The starting design was a nanobody modelled against a bacterial iron-sulfur cluster assembly accessory protein.

Target sequence: MLEITEKASEMVKDFLKDRDDIQAIRIMLSQGGCSGPALGMAVDEPHDNDQEFDDRGVKFVVEKSLYERAKPIKVDYVNSEMGSGFDITSNLPVQPSSCCSSCSC

Starting nanobody: QVQLQESGGGLVQPGGSLRLSCAASGFTFGPSAMSWVRQAPGEGREWVSDIGSSYGRIFYADSVKGRFTIARDNVKNTLYLLMDSLKSDDTAVYYCARRDFYLEDGRIRSREHWGQGTQVTVSS

A model of the two together, with the target as the first chain:
């Protein structure tokens, strides 16, 4: 399952509003800054080995092998005193932090 | 470059109303979330409200729900906060904030921009 919260969906749409050349949002493992690999989002085109999701008119893709390990995946948008950002949670064994090089997670 | 300028603060009596404005300008007026955040004397910053670039998704902190209204005028590039039924604990410096999303090696990253703030004081 891929779940996108209402707030996260709105923020993704805000990102895409002026970027009509983006075909899909990929959820992928990223080399994490603070605590190792974590799930992140990138722009990409769908591939044959992707699991595709359409959420409120936005296409999300995850490589099928990653999806099977990580499901269920939840994308949320959180607000904090230190800043706001996307928070992606999943069934992967370790995801202690999604904080990157900036303090606005 | 993004510039945010708040205005409309002042001194009001309890139960009064104010409308804050945030004039936004910059080199690219792309998709962004806009927010109001406040900081009371001696306190940390407290999130007040969010509005997305699309009309329909508005969020409020519980402490202001039902009393404050966030709005955006895309023609004037201005964010508003309409404050009604003001209380003394609404006294704070109010900041508007804008999140810019950008790409770094295909990855989606964010950066926040803050205004200088406008003082709201609620006292009898």
């Amino acid at each position: 399952m891929l779940e996108i919260t209402e707030k996260a969906s709105e923020m993704v749409k805000d990102f895409l509003k002026d970027r009509d050349d983006i075909q899909a949002i990929r959820i992928m493992l990223s080399q994490g800054g603070c605590s190792g690999p974590a799930l992140g989002m990138a722009v990409d085109e769908p591939h044959d080995n992707d699991q595709e999701f359409d959420d409120r008119g936005v296409k999300f893709v995850v490589e099928k092998s990653l999806y099977e390990r990580a499901k269920p995946i939840k994308v949320d948008y959180v607000n904090s005193e230190m800043g706001s950002g996307f928070d992606i949670t999943s069934n992967l064994p370790v995801q202690p932090s999604s904080c990157c090089s900036s303090c606005s997670c | 470059q993004v510039q945010l300028q708040e205005s409309g603060g002042g001194l009001v009596q309890p139960g009064g109303s104010l409308r804050l404005s945030c004039a936004a300008s910059g080199f690219t007026f792309g998709p962004s979330a806009m927010s109001w955040v406040r900081q009371a004397p001696g306190e940390g910053r407290e999130w007040v409200s969010d509005i997305g670039s699309s009309y329909g998704r508005i969020f409020y902190a519980d402490s202001v729900k039902g009393r404050f209204t966030i709005a955006r005028d895309n023609v004037k590039n201005t964010l508003y906060l309409l404050m009604d039924s003001l209380k003394s604990d609404d006294t704070a410096v109010y900041y508007c904030a804008r999140r810019d999303f950008y790409l770094e090696d295909g990855r989606i990253r964010s950066r926040e921009h803050w205004g200088q703030g406008t003082q709201v004081t609620v006292s009898s």

Residues are numbered sequentially along each chain, without an antibody numbering scheme. Every structure described here, and every gain, loss or lack of change in stability, was computed rather than measured.

The nanobody's first two binding loops, CDR1 and CDR2, lay along a target helix, with binder A33 against target M11 and binder D50 and R57 forming salt bridges to target K7 and E6, respectively. In CDR3, F101, L103 and I108 gathered around target F15, while the loop's backbone hydrogen-bonded to a target strand at M41 and V43. Each later design was made from the best so far, called the parent sequence, and compared with it.

The first replacement, S54→K, changed a CDR2 serine that only grazed target D14 and K17. Predicted stability was essentially unchanged. The lysine found no lasting partner, suggesting that position 54 contributed little in this setting, and the parent sequence was retained.

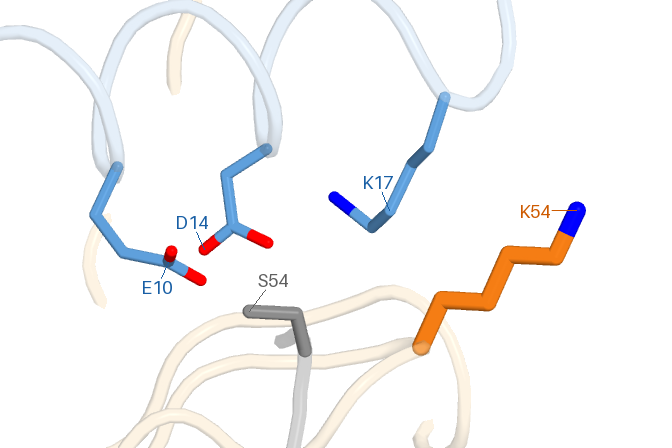
S54→K near target E10, D14 and K17, with the old side chain gray, the new one orange and target residues blue. Here and below, any dashes link polar atoms that lie close in one sampled model; the text follows the consensus of the predictions, so the two can differ.

The next design combined F29→L, at a CDR1 position without steady target contact, with F101→L. F101 had rested against target F15, Y77 and F86 and made a backbone hydrogen bond to target R19. The pair was predicted to be neutral and was not kept. L101 met target M11, F15 and F86, so a leucine could apparently serve this hydrophobic patch. Nearby, binder R99 lost its hydrogen bond to target Y77, while binder S110 gained one to the backbone of target S84.

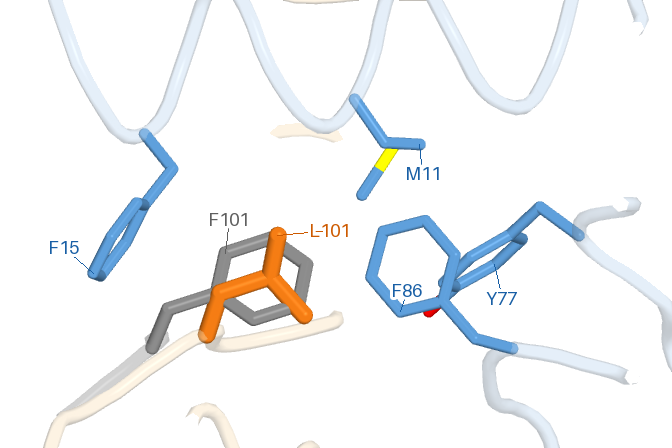
F101→L among target M11, F15, Y77 and F86.

P31→A in CDR1 and Y102→F in CDR3 altered peripheral residues: the proline brushed target D14 and K17, and the tyrosine target R19. The computed effect was negligible, leaving the parent sequence in place. Both new side chains remained at the margin, which probably explains the tolerance, although binder F59 gained contact with target E6 and E10.

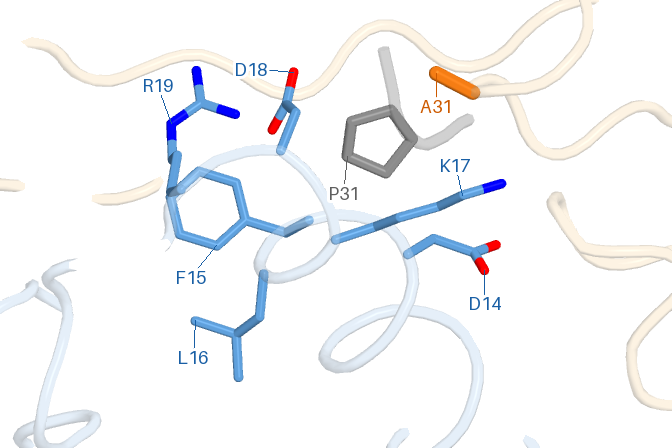
P31→A beside the target segment from D14 to R19.

S54→R was then paired with R107→Y in CDR3, where the arginine had lightly touched target S30, M41 and A42. Together they were predicted neither to stabilize nor to destabilize the complex. R54 leaned on target K17, and Y107 on target M28 and S30, but these added contacts seemed to bring little net benefit. Neither was carried forward.

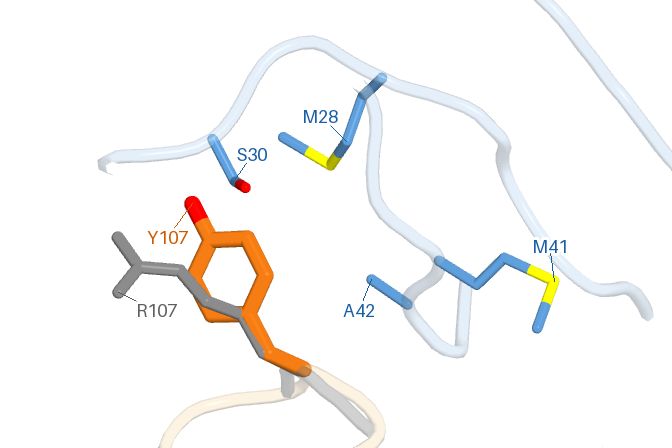
R107→Y near target M28, S30, M41 and A42.

Another design joined G30→A, at a CDR1 glycine with no steady partner, to L103→F, at a leucine seated against target F15 and V43. It was predicted to destabilize the complex, and the nanobody could no longer be placed reliably. The larger ring may have crowded the leucine's site, though this design alone could not separate the two replacements.

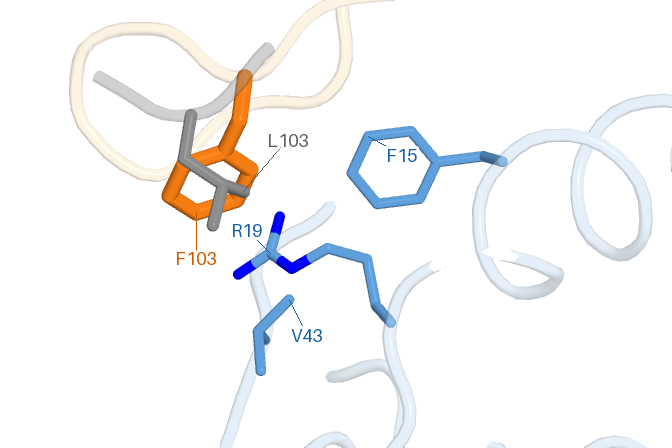
L103→F with target F15, R19 and V43.

A33→V enlarged the CDR1 alanine that touched target M11. This replacement was predicted to stabilize the complex. Valine kept the methionine contact and also reached target D14, while binder D50 came against target M11. Its additional methyl groups probably filled spare room beside the helix. V33 became part of the parent sequence.

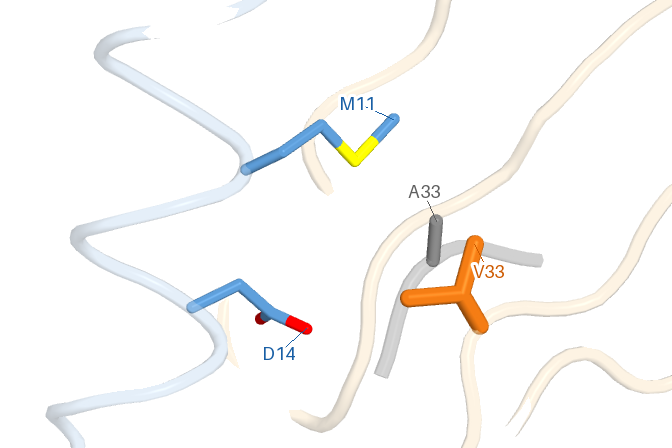
A33→V beside target M11 and D14.

On this new parent, F101→V removed the ring lying against target F15, Y77 and F86. The model predicted a less stable complex and gave no dependable arrangement of the partners. Since leucine had been tolerated here, the likely difficulty was that the shorter, β-branched valine could not reach far enough into the aromatic patch.

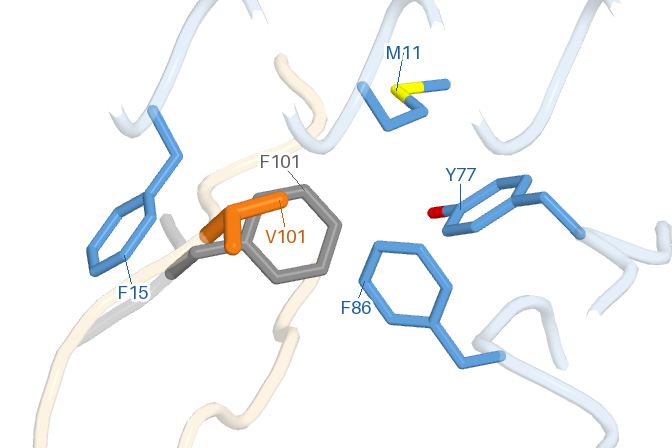
F101→V among target M11, F15, Y77 and F86.

D50→N replaced the CDR2 aspartate that formed a salt bridge with target K7 and touched target M11. Destabilization was predicted, with the binding geometry left uncertain. Asparagine is nearly the same size as aspartate but uncharged, so the result suggested that the negative charge facing the target lysine mattered.

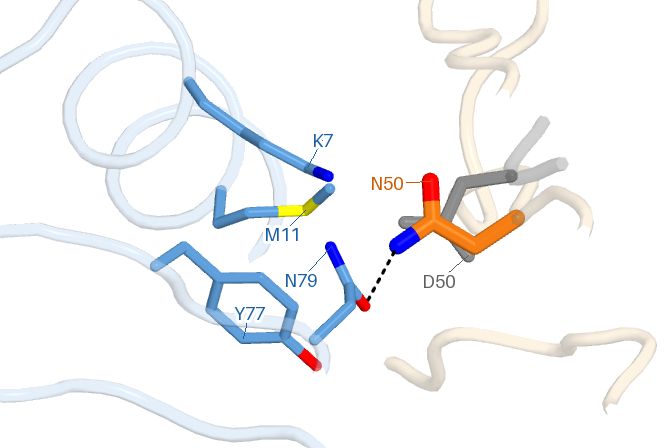
D50→N near target K7, M11, Y77 and N79.

R99→W was next combined with F101→V. The CDR3 arginine had lain against target Y77 and S84, hydrogen-bonding to the former and to the backbone of the latter. The pair was predicted to destabilize the complex severely, and no trustworthy placement emerged. Because the loss exceeded that from F101→V alone, tryptophan probably added a penalty, being a rigid, bulky substitute for a flexible hydrogen-bond donor.

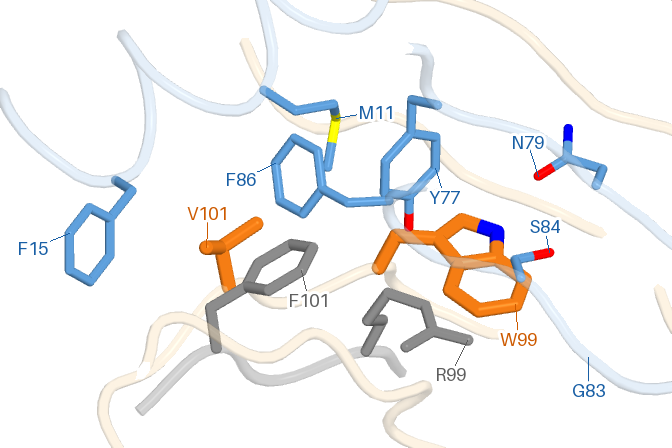
R99→W and F101→V with target F15, Y77, S84 and F86.

Within CDR2, S54→E changed a serine that skimmed target K17, and F59→Q changed a ring resting on target K7 and E10. This design was predicted to destabilize the complex, and its contacts could not be assigned with confidence. Glutamine may have covered the nonpolar stems of those charged target side chains less well, although the new glutamate could also have been responsible.

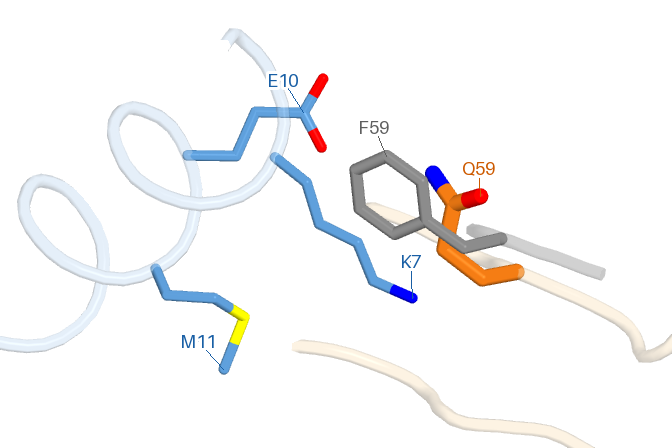
F59→Q beside target K7, E10 and M11.

L103→F was then made alone, again at the leucine touching target F15 and V43. A large destabilization was predicted, without a reliable bound structure. This isolated phenylalanine as unfavorable in the V33 parent, most plausibly because the space between those target residues could not accommodate its ring.

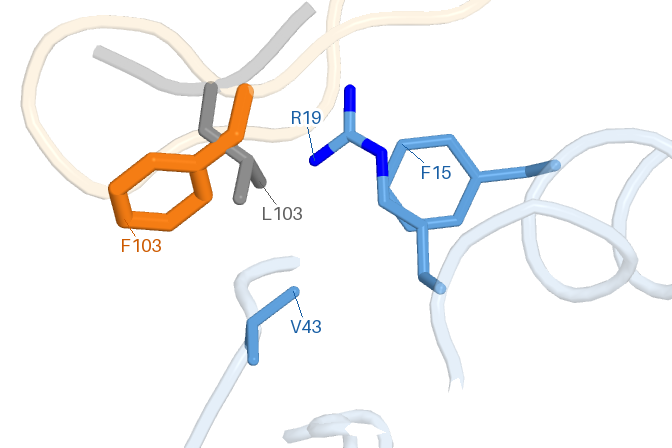
The single replacement L103→F near target F15, R19 and V43.

Y55→T and R57→K came together in CDR2. The tyrosine had no steady target contact, whereas the arginine formed salt bridges with target E6 and E10. The pair was predicted to stabilize the complex greatly. T55 settled against target D14 and K17 and hydrogen-bonded to that aspartate through both side chain and backbone. Binder S54 gained a backbone hydrogen bond to target D14 as binder S53 lost a bond to it, and K57 touched target E10 without either salt bridge. The smaller threonine may have let the loop fit the helix more closely, but neither replacement was tested alone. Both entered the parent sequence.

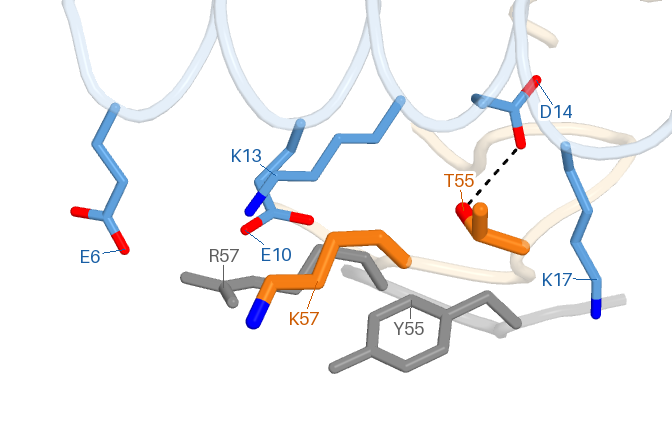
Y55→T and R57→K along target E6, E10, K13, D14 and K17.

F59→Y added a hydroxyl to the ring now covering target K7, E10 and M11, while R99→S shortened the residue bonded to the backbone of target S84. The combination was predicted to be strongly destabilizing. Y59 kept the same neighbors, but S99 lost the hydrogen bond and scarcely reached target Y77 and S84. The contacts therefore pointed to the missing arginine, without excluding a cost from the hydroxyl.

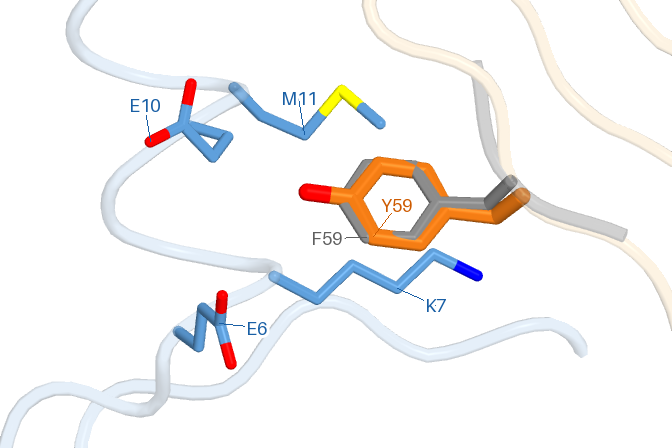
F59→Y beside target E6, K7, E10 and M11.

S54→K returned alongside R107→I. By now S54 hydrogen-bonded to target D14 and lay against target K17, while R107 made only glancing contact with target M28 through Q31, M41 and A42. The design was predicted to stabilize the complex and became the parent sequence. K54 kept its backbone bond to target D14 and its contact with K17, and I107 just brushed target M41 and A42. Lysine may have suited the acidic target D14 once the loop lay closer, but the contacts did not clearly explain the gain or assign it to either replacement.

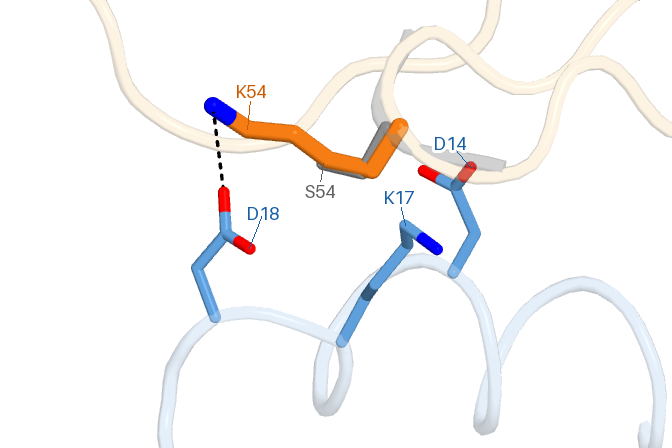
S54→K near target D14, K17 and D18.

F59→K replaced the ring over target K7, E10 and M11, and G106→S replaced the CDR3 glycine whose backbone paired with that of target V43. Predicted stability fell sharply, and no convincing binding mode remained. Lysine could have been repelled by target K7, or a serine side chain could have disturbed the backbone pairing.

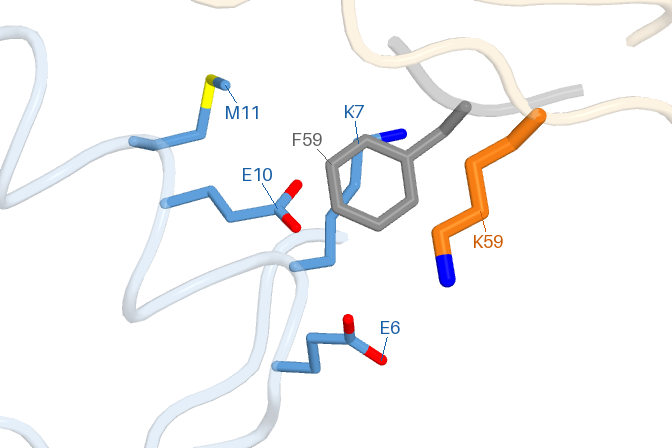
F59→K with target E6, K7, E10 and M11.

K57→R restored arginine at a position touching target E10, and I107→L altered the residue skimming target M41 and A42. These were predicted to destabilize the complex greatly. R57 regained a salt bridge to target E6, and L107 met target S30. However, binder T55 lost a hydrogen bond to target D14, and binder P31 and V33 lost contact with target F15 and Y77, respectively. Those losses elsewhere may have outweighed the local gains.

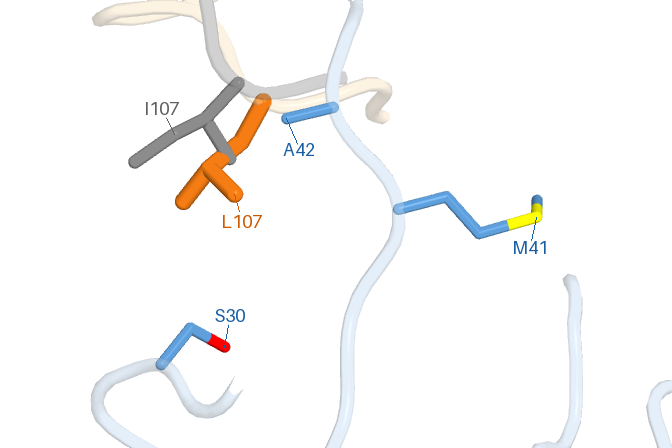
I107→L near target S30, M41 and A42.

I107→W, at the same lightly engaged position, was combined with E112→V. The CDR3 glutamate had touched target G83 and hydrogen-bonded to the backbone of target S84. Little change in stability was predicted, and the parent sequence stood. W107 spread over target M28 to S30 and G40 to A42, while V112 had no lasting contact. A gain may have offset a loss, or both positions may have mattered little.

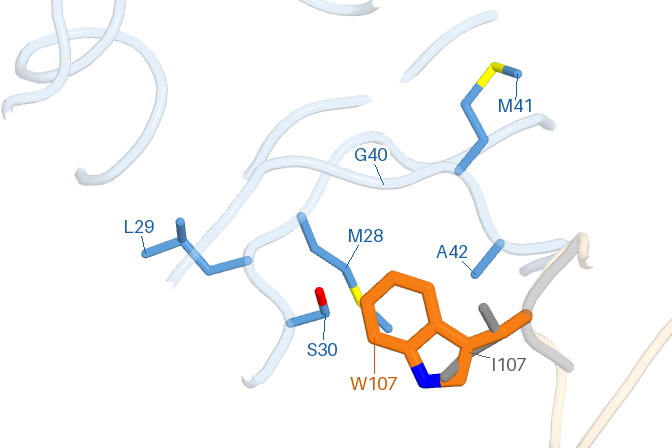
I107→W beside target M28 to S30 and G40 to A42.

K57→R, opposite target E10, was also paired with L103→V, which shortened the leucine against target F15 and V43. The predicted effect was neutral, and neither was adopted. R57 formed salt bridges with target E6 and E10, and V103 kept the leucine's partners. Position 103 thus seemed to accept a smaller aliphatic residue, and arginine at 57 was not invariably costly.

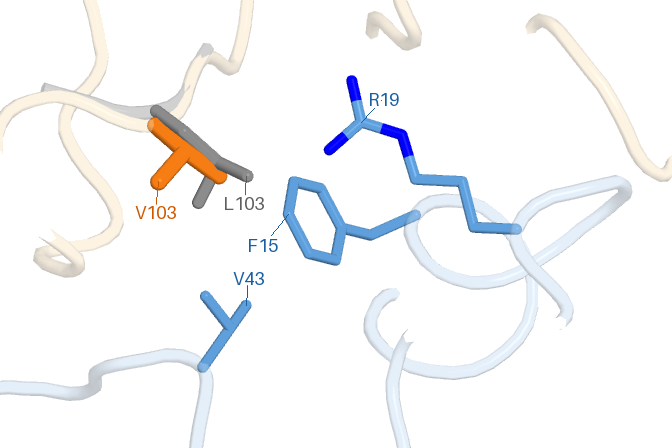
L103→V with target F15, R19 and V43.

T55→R replaced the threonine bonded to target D14 and resting on target K17, while F101→Y changed the ring against target F15 and F86. The pair was predicted to destabilize the complex severely, leaving its structure uncertain. Arginine may have been too large for the close fit at the helix, or the tyrosine hydroxyl may have been buried without a partner.

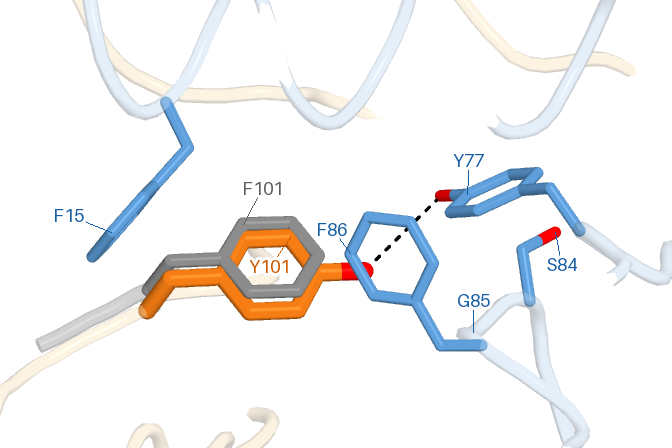
F101→Y among target F15, Y77, S84, G85 and F86.

The best design overall carried A33→V, S54→K, Y55→T, R57→K and R107→I. Its interface was modelled with confidence, and its complex was predicted to be far more stable than the starting one.

Final nanobody: QVQLQESGGGLVQPGGSLRLSCAASGFTFGPSVMSWVRQAPGEGREWVSDIGSKTGKIFYADSVKGRFTIARDNVKNTLYLLMDSLKSDDTAVYYCARRDFYLEDGIIRSREHWGQGTQVTVSS

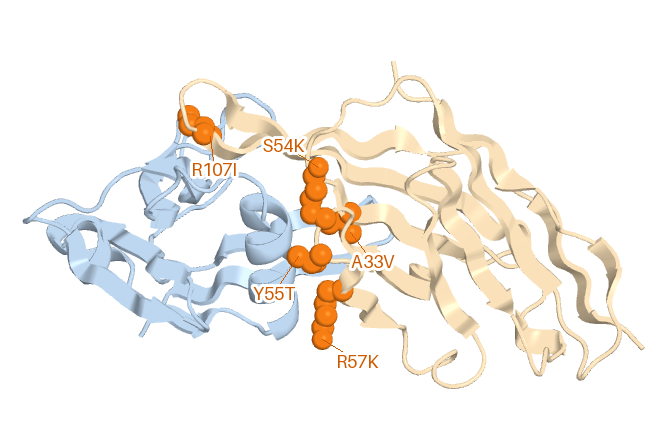
The whole final complex, with the target pale blue, the binder pale orange and side chains that differ from the start as orange spheres.

Along the target helix, the predictions favored a close-fitting binder: valine at 33 against target M11, a negative charge at 50 facing target K7, and phenylalanine at 59 across target K7, E10 and M11. They also favored a CDR2 backbone that hydrogen-bonded to target D14 from positions 53 to 55, with a small hydroxyl-bearing residue at 55. The benefits of binder T55 with K57, and of K54 with I107, were established only for the pairs.

In CDR3, the preferred binder surrounded target F15 with hydrophobic side chains: phenylalanine or leucine at 101, leucine or valine at 103, and the unvaried isoleucine at 108. It kept arginine at 99 reaching target S84, and the backbones of G106 and I108 paired with the target strand. The predictions argued against neutralizing binder D50, shortening 101 to valine or enlarging 103 to phenylalanine, and every design that replaced binder F59 or R99 fared worse, though always with a second replacement present. Extra contacts at binder position 107, or extra salt bridges from 57, did not ensure a gain in predicted stability.